# A minibinder for a UPF0033 domain

A lone tyrosine sits on a helix beside a strand of leucine, arginine, glutamine and isoleucine side chains. This site belongs to the target, a UPF0033 domain-containing protein from the TACK group.

Target sequence: MRTVDLRGRRSPYPIIEIAKIMKKAKPGETVTFLINDKDSVDDIYGWVKRTGNLLRQIVRKGDYWNVLITKRT

Starting minibinder, 90 residues: DVLEEAAALGYDPDEGDGITAPPDEDAASLDAFLPTSPAARPYEDQQQAILEEFHQVSKQPRTPETRARKRELRLQRAQVVRDEIALARQ

Structure prediction before any mutation:
């Protein structure tokens, strides 16, 4: 499982990078993203709904979120 | 901001955006490896609907009612994940 650290980046940069990475991901592949920008968490919810990819988890790890997204489309 | 969330945590089950927050980290890890198949699709869709409602409730003011709804959604999602895991083990 791949982990991508996007902490320190603010909206819209994290969701842009997430979209690029998930476009290259294989169906069924899960990628972990580290996010500390609250607006980017909101972006992620909208993005997965729009694209049909799966938001598996958002887990708070102190000062950041551990976000797991699975490629479905 | 992480400061608002940090003020609320020690893993307050009634606060935060942690529908998948501890104590169920093992189930959360397992759902990351569940297959994406036609058989899993109903469980996937149900989980996404629960997460969407959880996100919307999290935007509302913190009240006994919204806190109770978030607890309900966490329990509902946990059950859907357990059911999907049972399917995957068949």
């Amino acid at each position: 499982m791949r982990t991508v650290d996007l902490r320190g980046r603010r909206s819209p940069y994290p969701i842009i990078e997430i979209a690029k990475i998930m476009k290259k991901a294989k169906p069924g592949e899960t990628v972990t993203f580290l996010i500390n920008d609250k607006d980017s968490v909101d972006d992620i919810y909208g993005w997965v709904k729009r694209t049909g990819n799966l938001l598996r988890q958002i887990v708070r790890k102190g000062d950041y979120w551990n976000v797991l997204i699975t490629k479905r489309t | 901001d992480v400061l608002e969330e940090a003020a609320a945590l020690g893993y307050d089950p009634d606060e935060g955006d942690g529908i998948t927050a501890p104590p169920d980290e093992d189930a959360a890890s397992l759902d990351a490896f569940l297959p994406t198949s036609p058989a899993a699709r109903p469980y996937e869709d149900q989980q996404q609907a629960i997460l969407e409602e959880f996100h919307q409730v999290s935007k509302q003011p913190r009240t006994p009612e919204t806190r109770a709804r978030k607890r309900e959604l966490r329990l509902q999602r946990a059950q859907v994940v357990r059911d999907e895991i049972a399917l995957a083990r068949q």

All structures and outcomes are computed by comparing predicted interfaces, and none is measured. Each mutant is made from the template, the best binder so far, and only improvements are carried forward.

## 1. Threonine 20 to glycine

The binder's loop residue Thr20 rests against target Gln57 and hydrogen-bonds to the backbone of target Ile58. With glycine here, predicted affinity holds. Gly20 only grazes the strand, but binder Ile19 gains a backbone hydrogen bond to Ile58, which may compensate.

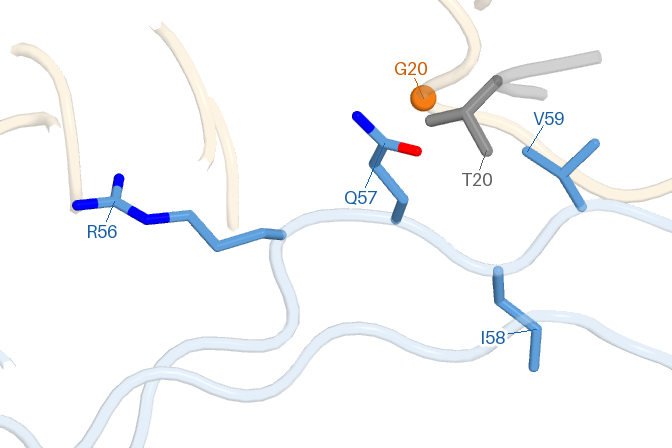
Threonine 20 to glycine, with the old side chain gray, the new residue orange, and target Arg56, Gln57, Ile58 and Val59 blue. The close-ups each come from a single predicted structure, whose polar contacts are dashed; the discussion ignores those that don't recur across predictions.

## 2. Glutamate 44 to tyrosine

Glu44, in binder helix 3, lies against target Leu54 and forms a salt bridge with target Arg72. The model estimates that tyrosine greatly diminishes binding. No reliable pose emerges, perhaps because a bulky, neutral ring fits poorly beside the target's arginines.

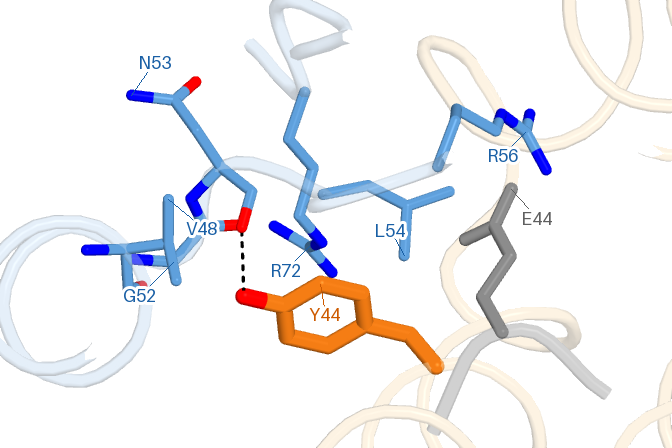
Glutamate 44 to tyrosine, with target Leu54, Arg56 and Arg72.

## 3. Threonine 20 to tyrosine

A ring replaces the binder threonine that meets target Gln57 and Ile58. The predicted verdict on binding is steady. Tyr20 bonds to Ile58 backbone to backbone, suggesting, as glycine does, that the main chain can do this job.

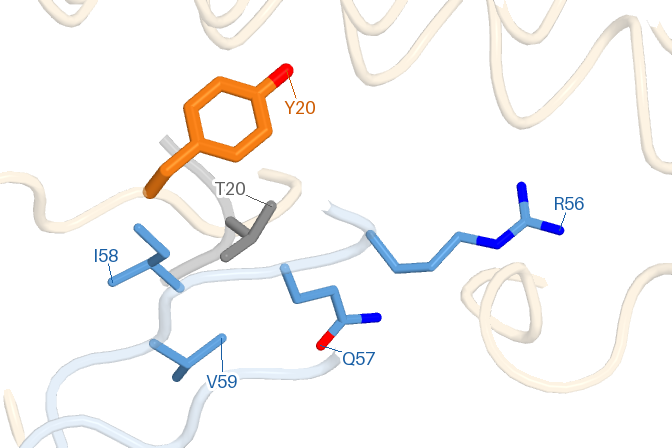
Threonine 20 to tyrosine, with target Arg56 through Val59.

## 4. Glycine 18 to serine

Gly18, in the same binder loop, brushes target Ile58. In sum, serine is a predicted improvement, and it enters the template. Ser18 makes only light contact with target Ile58 and Arg60, too little to explain the gain, though it may restrain the loop.

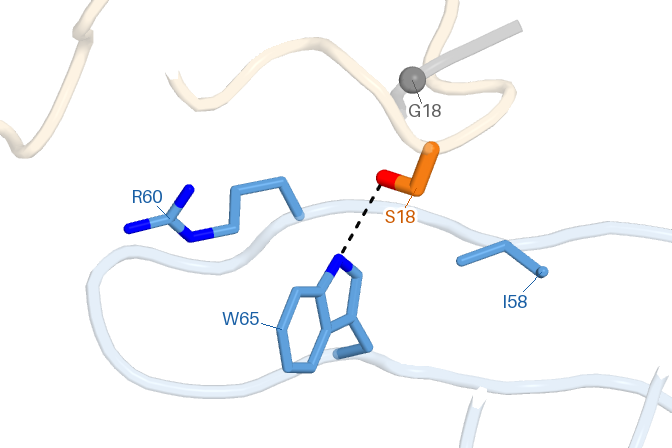
Glycine 18 to serine, with target Ile58, Arg60 and Trp65.

## 5. Isoleucine 19 to leucine and arginine 41 to leucine

Binder Ile19 leans on target Ile58, while Arg41, in binder helix 3, lies against target Arg72 despite their like charges. When both become leucine, predicted affinity falls sharply. The binder has no dependable placement. Any relief of repulsion appears outweighed, but neither replacement can be blamed alone.

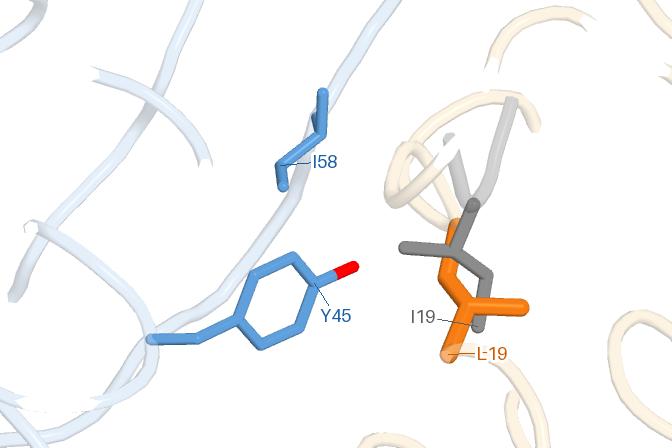
Isoleucine 19 to leucine, laid onto the earlier pose, with target Tyr45 and Ile58.

## 6. Leucine 34 to glutamate

Leu34, in binder helix 2, hydrogen-bonds through its backbone to target Arg56. The model estimates that glutamate severely weakens binding. The pose becomes uncertain, suggesting that a nonpolar side chain matters more here than a charge complementary to arginine.

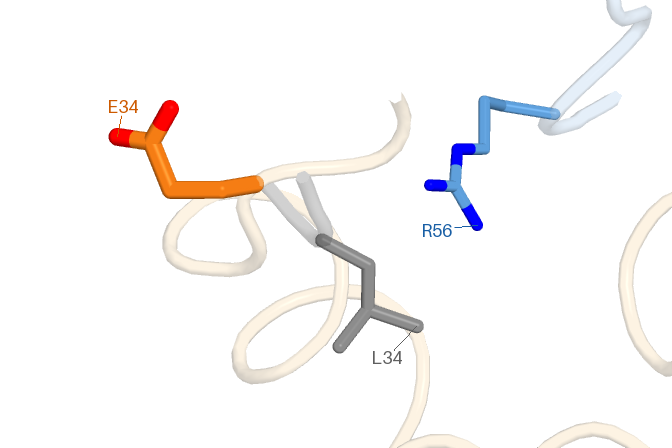
Leucine 34 to glutamate, with target Arg56.

## 7. Histidine 55 to tryptophan

His55, in binder helix 3, hydrogen-bonds to target Asp42 and touches target Tyr45. With tryptophan, the computed verdict is worsened binding. Trp55 keeps both interactions and also reaches target Lys38, Val41 and Trp65. These contacts do not explain the loss, although the larger ring may be awkward to accommodate.

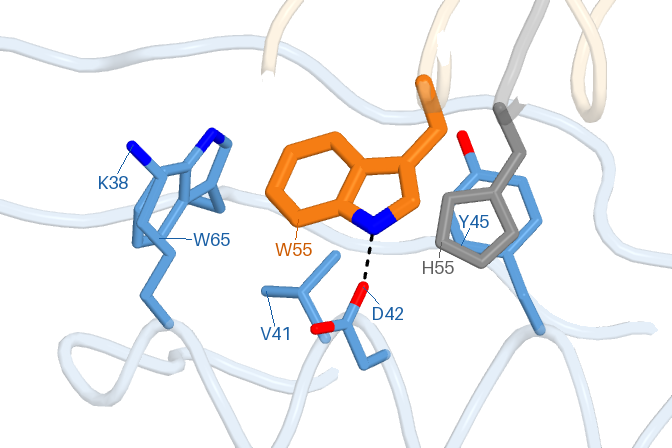
Histidine 55 to tryptophan, with target Lys38, Val41, Asp42, Tyr45 and Trp65.

## 8. Glutamate 52 to serine

Glu52, in binder helix 3, just reaches target Lys49. Serine amounts to a neutral change in predicted binding. It also skims Lys49, so there is probably little to lose.

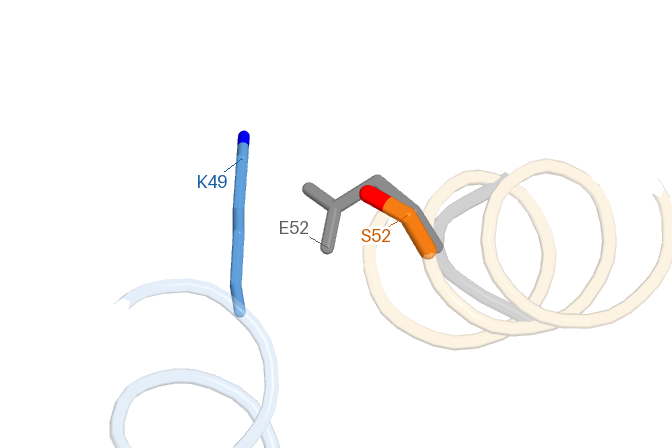
Glutamate 52 to serine, with target Lys49.

## 9. Glutamate 44 to aspartate

This replacement shortens the binder acid that meets target Leu54 and Arg72. With aspartate in place, predicted affinity falls. Asp44 still touches Leu54 but pairs with target Arg56. The pose shifts, and binder Asp31 and Leu34 lose hydrogen bonds to target Gln57 and Arg56 respectively, though Asp31 gains one to target Thr30. Together with the tyrosine mutant, this suggests that both reach and charge matter.

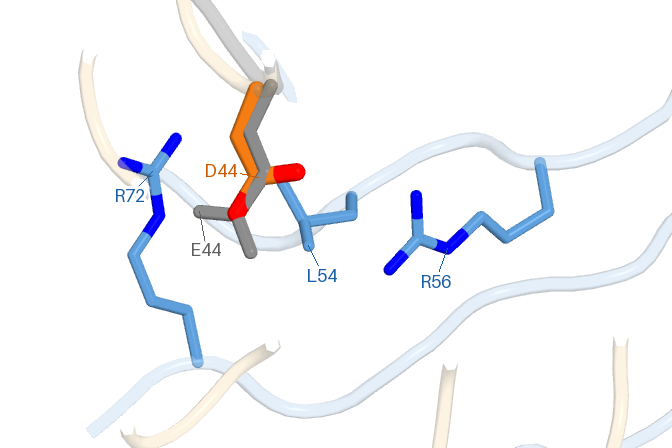
Glutamate 44 to aspartate, with target Leu54, Arg56 and Arg72.

## 10. Isoleucine 19 to glycine

Binder Ile19 makes a nonpolar contact with target Ile58. The model estimates that removing its side chain diminishes binding. Gly19 has no lasting contact, the binder moves, and its Asp31 loses the hydrogen bond to target Gln57. Isoleucine probably helps seat the loop.

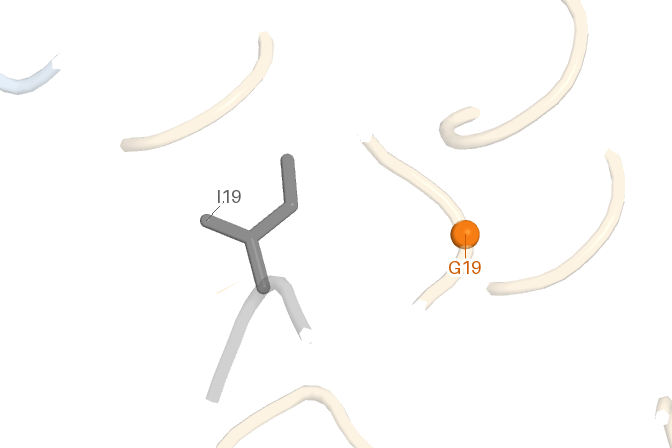
Isoleucine 19 to glycine, with the old binder laid onto the new pose and no target residue near enough to draw.

## 11. Glutamine 48 to aspartate

Gln48, in binder helix 3, sits against target Leu54 and hydrogen-bonds to the backbone of target Leu55. The predicted verdict for aspartate is much worse binding. No trustworthy pose is found. Aspartate is shorter and lacks the amide's hydrogen donor, so it probably cannot hold the strand in the same way.

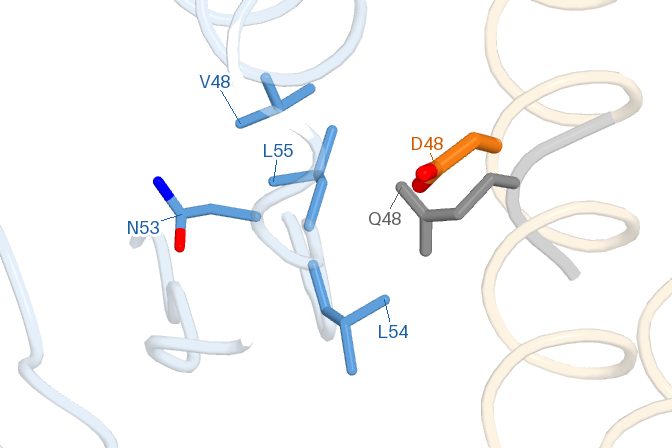
Glutamine 48 to aspartate, laid onto the earlier pose, with target Val48, Asn53, Leu54 and Leu55.

## 12. Glutamate 52 to tyrosine

Binder Glu52 has only its glancing contact with target Lys49. Overall, tyrosine is predicted to be neutral. The ring settles against Lys49, and binder Lys59 gains a salt bridge with target Asp42. With serine also tolerated, this position seems permissive.

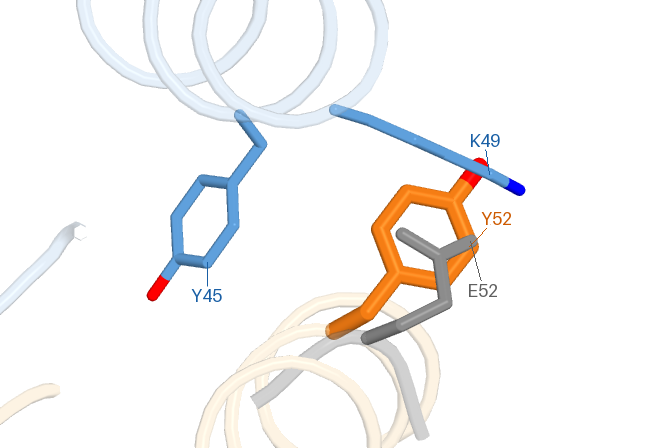
Glutamate 52 to tyrosine, with target Tyr45 and Lys49.

## 13. Aspartate 31 to asparagine and leucine 51 to isoleucine

Asp31, in binder helix 2, touches and hydrogen-bonds to target Gln57, while Leu51, in binder helix 3, meets target Leu55. When both replacements go in, predicted affinity rises, and both join the template.

Asn31 keeps the Gln57 bond and makes a backbone hydrogen bond to target Arg56. Ile51 spans target Tyr45 and Leu55, and binder Glu52 forms a salt bridge with target Lys49. Fuller nonpolar packing may help, but the two replacements' effects cannot be separated.

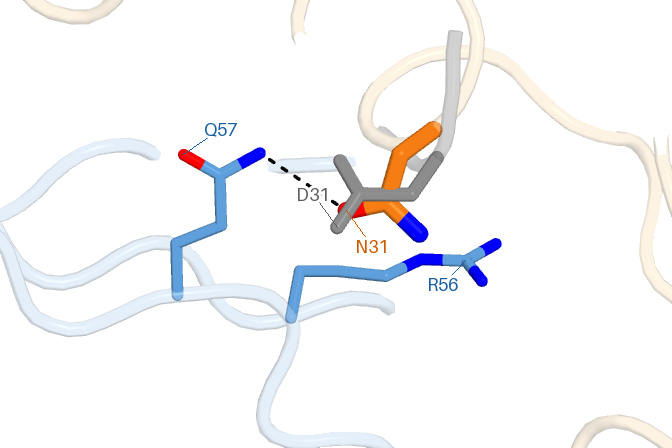
Aspartate 31 to asparagine, with target Arg56 and Gln57.

## 14. Leucine 34 to alanine

Binder Leu34 holds target Arg56 through its backbone. The model estimates that alanine diminishes binding. The backbone bond survives, but binder Asn31 loses its bond to target Gln57. As with glutamate, the result suggests that leucine's nonpolar bulk helps position helix 2.

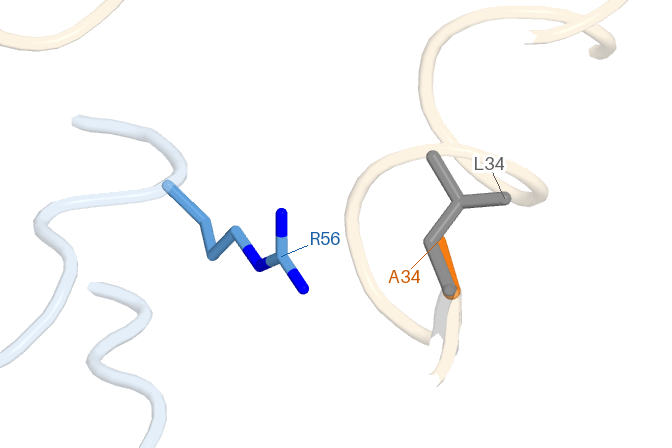
Leucine 34 to alanine, with target Arg56.

## 15. Aspartate 17 to arginine and serine 18 to isoleucine

In the binder loop, the Asp17 backbone hydrogen-bonds to target Tyr45, and Ser18 grazes target Ile58, Arg60 and Trp65. The computed verdict for the pair is worsened binding. Arg17 keeps the backbone bond, touches target Lys38 and forms a salt bridge with target Asp42, while Ile18 presses on Ile58. The added contacts leave the loss unexplained, and either replacement could be responsible.

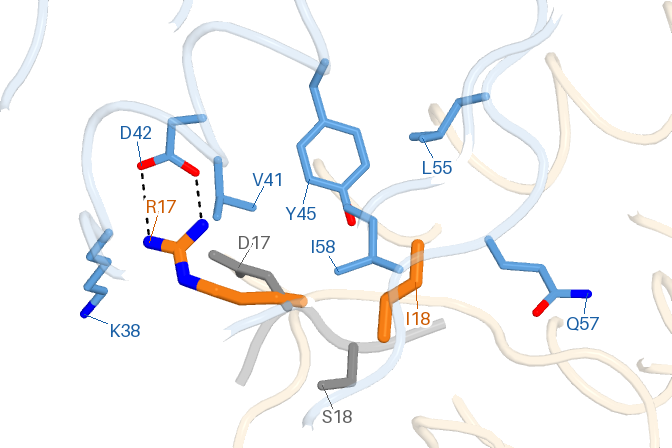
Aspartate 17 to arginine and serine 18 to isoleucine, with target Lys38, Asp42, Tyr45 and Ile58.

## 16. Threonine 36 to asparagine

Thr36, in binder helix 2, lightly touches a target patch that includes Pro27, Leu54 and Arg72. In sum, asparagine is a predicted setback. Asn36 makes no persistent contact and the pose shifts. The binder's loop gains strand contacts, but helix 2 loses hydrogen bonds to target Gln57 and Thr30. The branched threonine may help orient this helix.

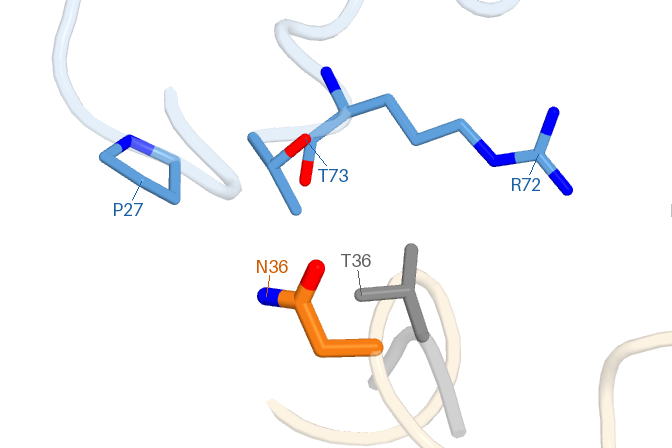
Threonine 36 to asparagine, with the old binder laid onto the new pose beside target Pro27, Arg72 and Thr73.

## 17. Alanine 6 to phenylalanine

Ala6, in binder helix 1, has no regular contact with the target. With phenylalanine there, predicted affinity holds. The ring finds no partner either, presumably because it lies outside the interface.

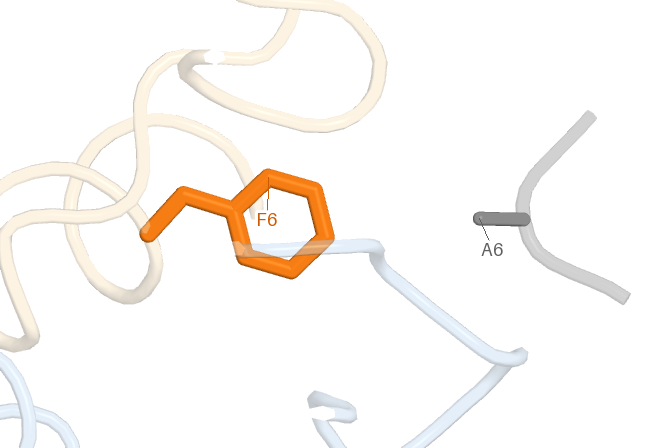
Alanine 6 to phenylalanine, with the old binder laid onto the new pose and no target residue near enough to draw.

## 18. Alanine 27 to leucine

Ala27, in binder helix 2, also lacks a consistent target contact. The model estimates that leucine boosts binding, and it enters the template. Leu27 lies against target Arg56, plausibly covering the nonpolar stem of that side chain.

The pose shifts, bringing binder Ala21 against target Arg56 and Gln57, and binder Ser18 against target Val59. Helix 2 loses the same hydrogen bonds as in mutant 16, so their loss alone does not appear decisive.

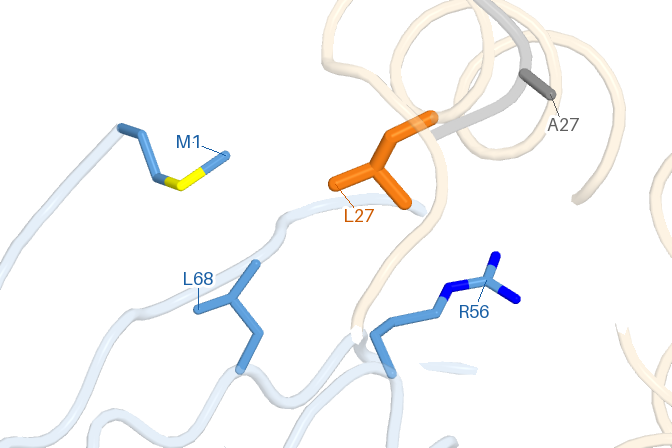
Alanine 27 to leucine, with the old binder laid onto the new pose beside target Met1, Arg56 and Leu68.

## What the target wants

Mutant 18 is the best design, with predicted binding far better than at the start. It carries glycine 18 to serine, alanine 27 to leucine, aspartate 31 to asparagine and leucine 51 to isoleucine.

Final sequence: DVLEEAAALGYDPDEGDSITAPPDEDLASLNAFLPTSPAARPYEDQQQAIIEEFHQVSKQPRTPETRARKRELRLQRAQVVRDEIALARQ

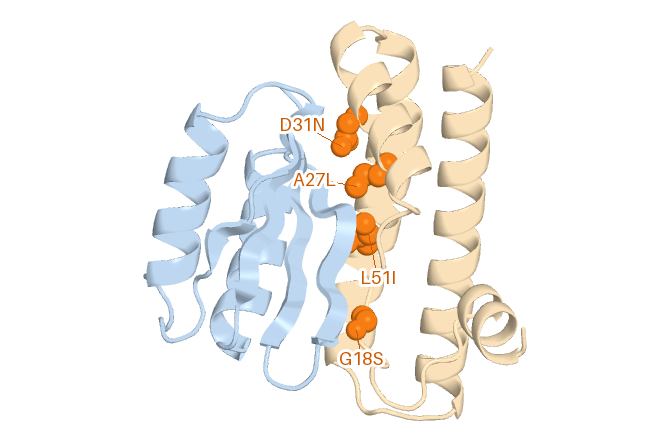
The final complex, with the target pale blue, the binder pale orange and the side chains that differ from the start as orange spheres.

The predictions favor a binder that hydrogen-bonds to the backbone of the target strand running from Leu54 to Arg60. In the final model, binder Gln48, Arg77, Ile19 and Ser18 bond to target Leu55, Arg56, Ile58 and Arg60 respectively. Around these bonds, sizeable aliphatic side chains are favored at binder positions 19, 27 and 34, as is Ile51 in combination with Asn31.

Along binder helix 3, the predictions prefer a long acid at 44, a long amide at 48, and histidine over tryptophan at 55, facing target Asp42 and Tyr45. Binder positions 6, 20 and 52 tolerate the replacements tried. The predictions argue against trimming binder Ile19, Leu34 or Glu44, placing an acid at 34 or 48 or a ring at 44, and exchanging Thr36 for asparagine. Extra contacts alone are a poor guide to predicted binding at this site.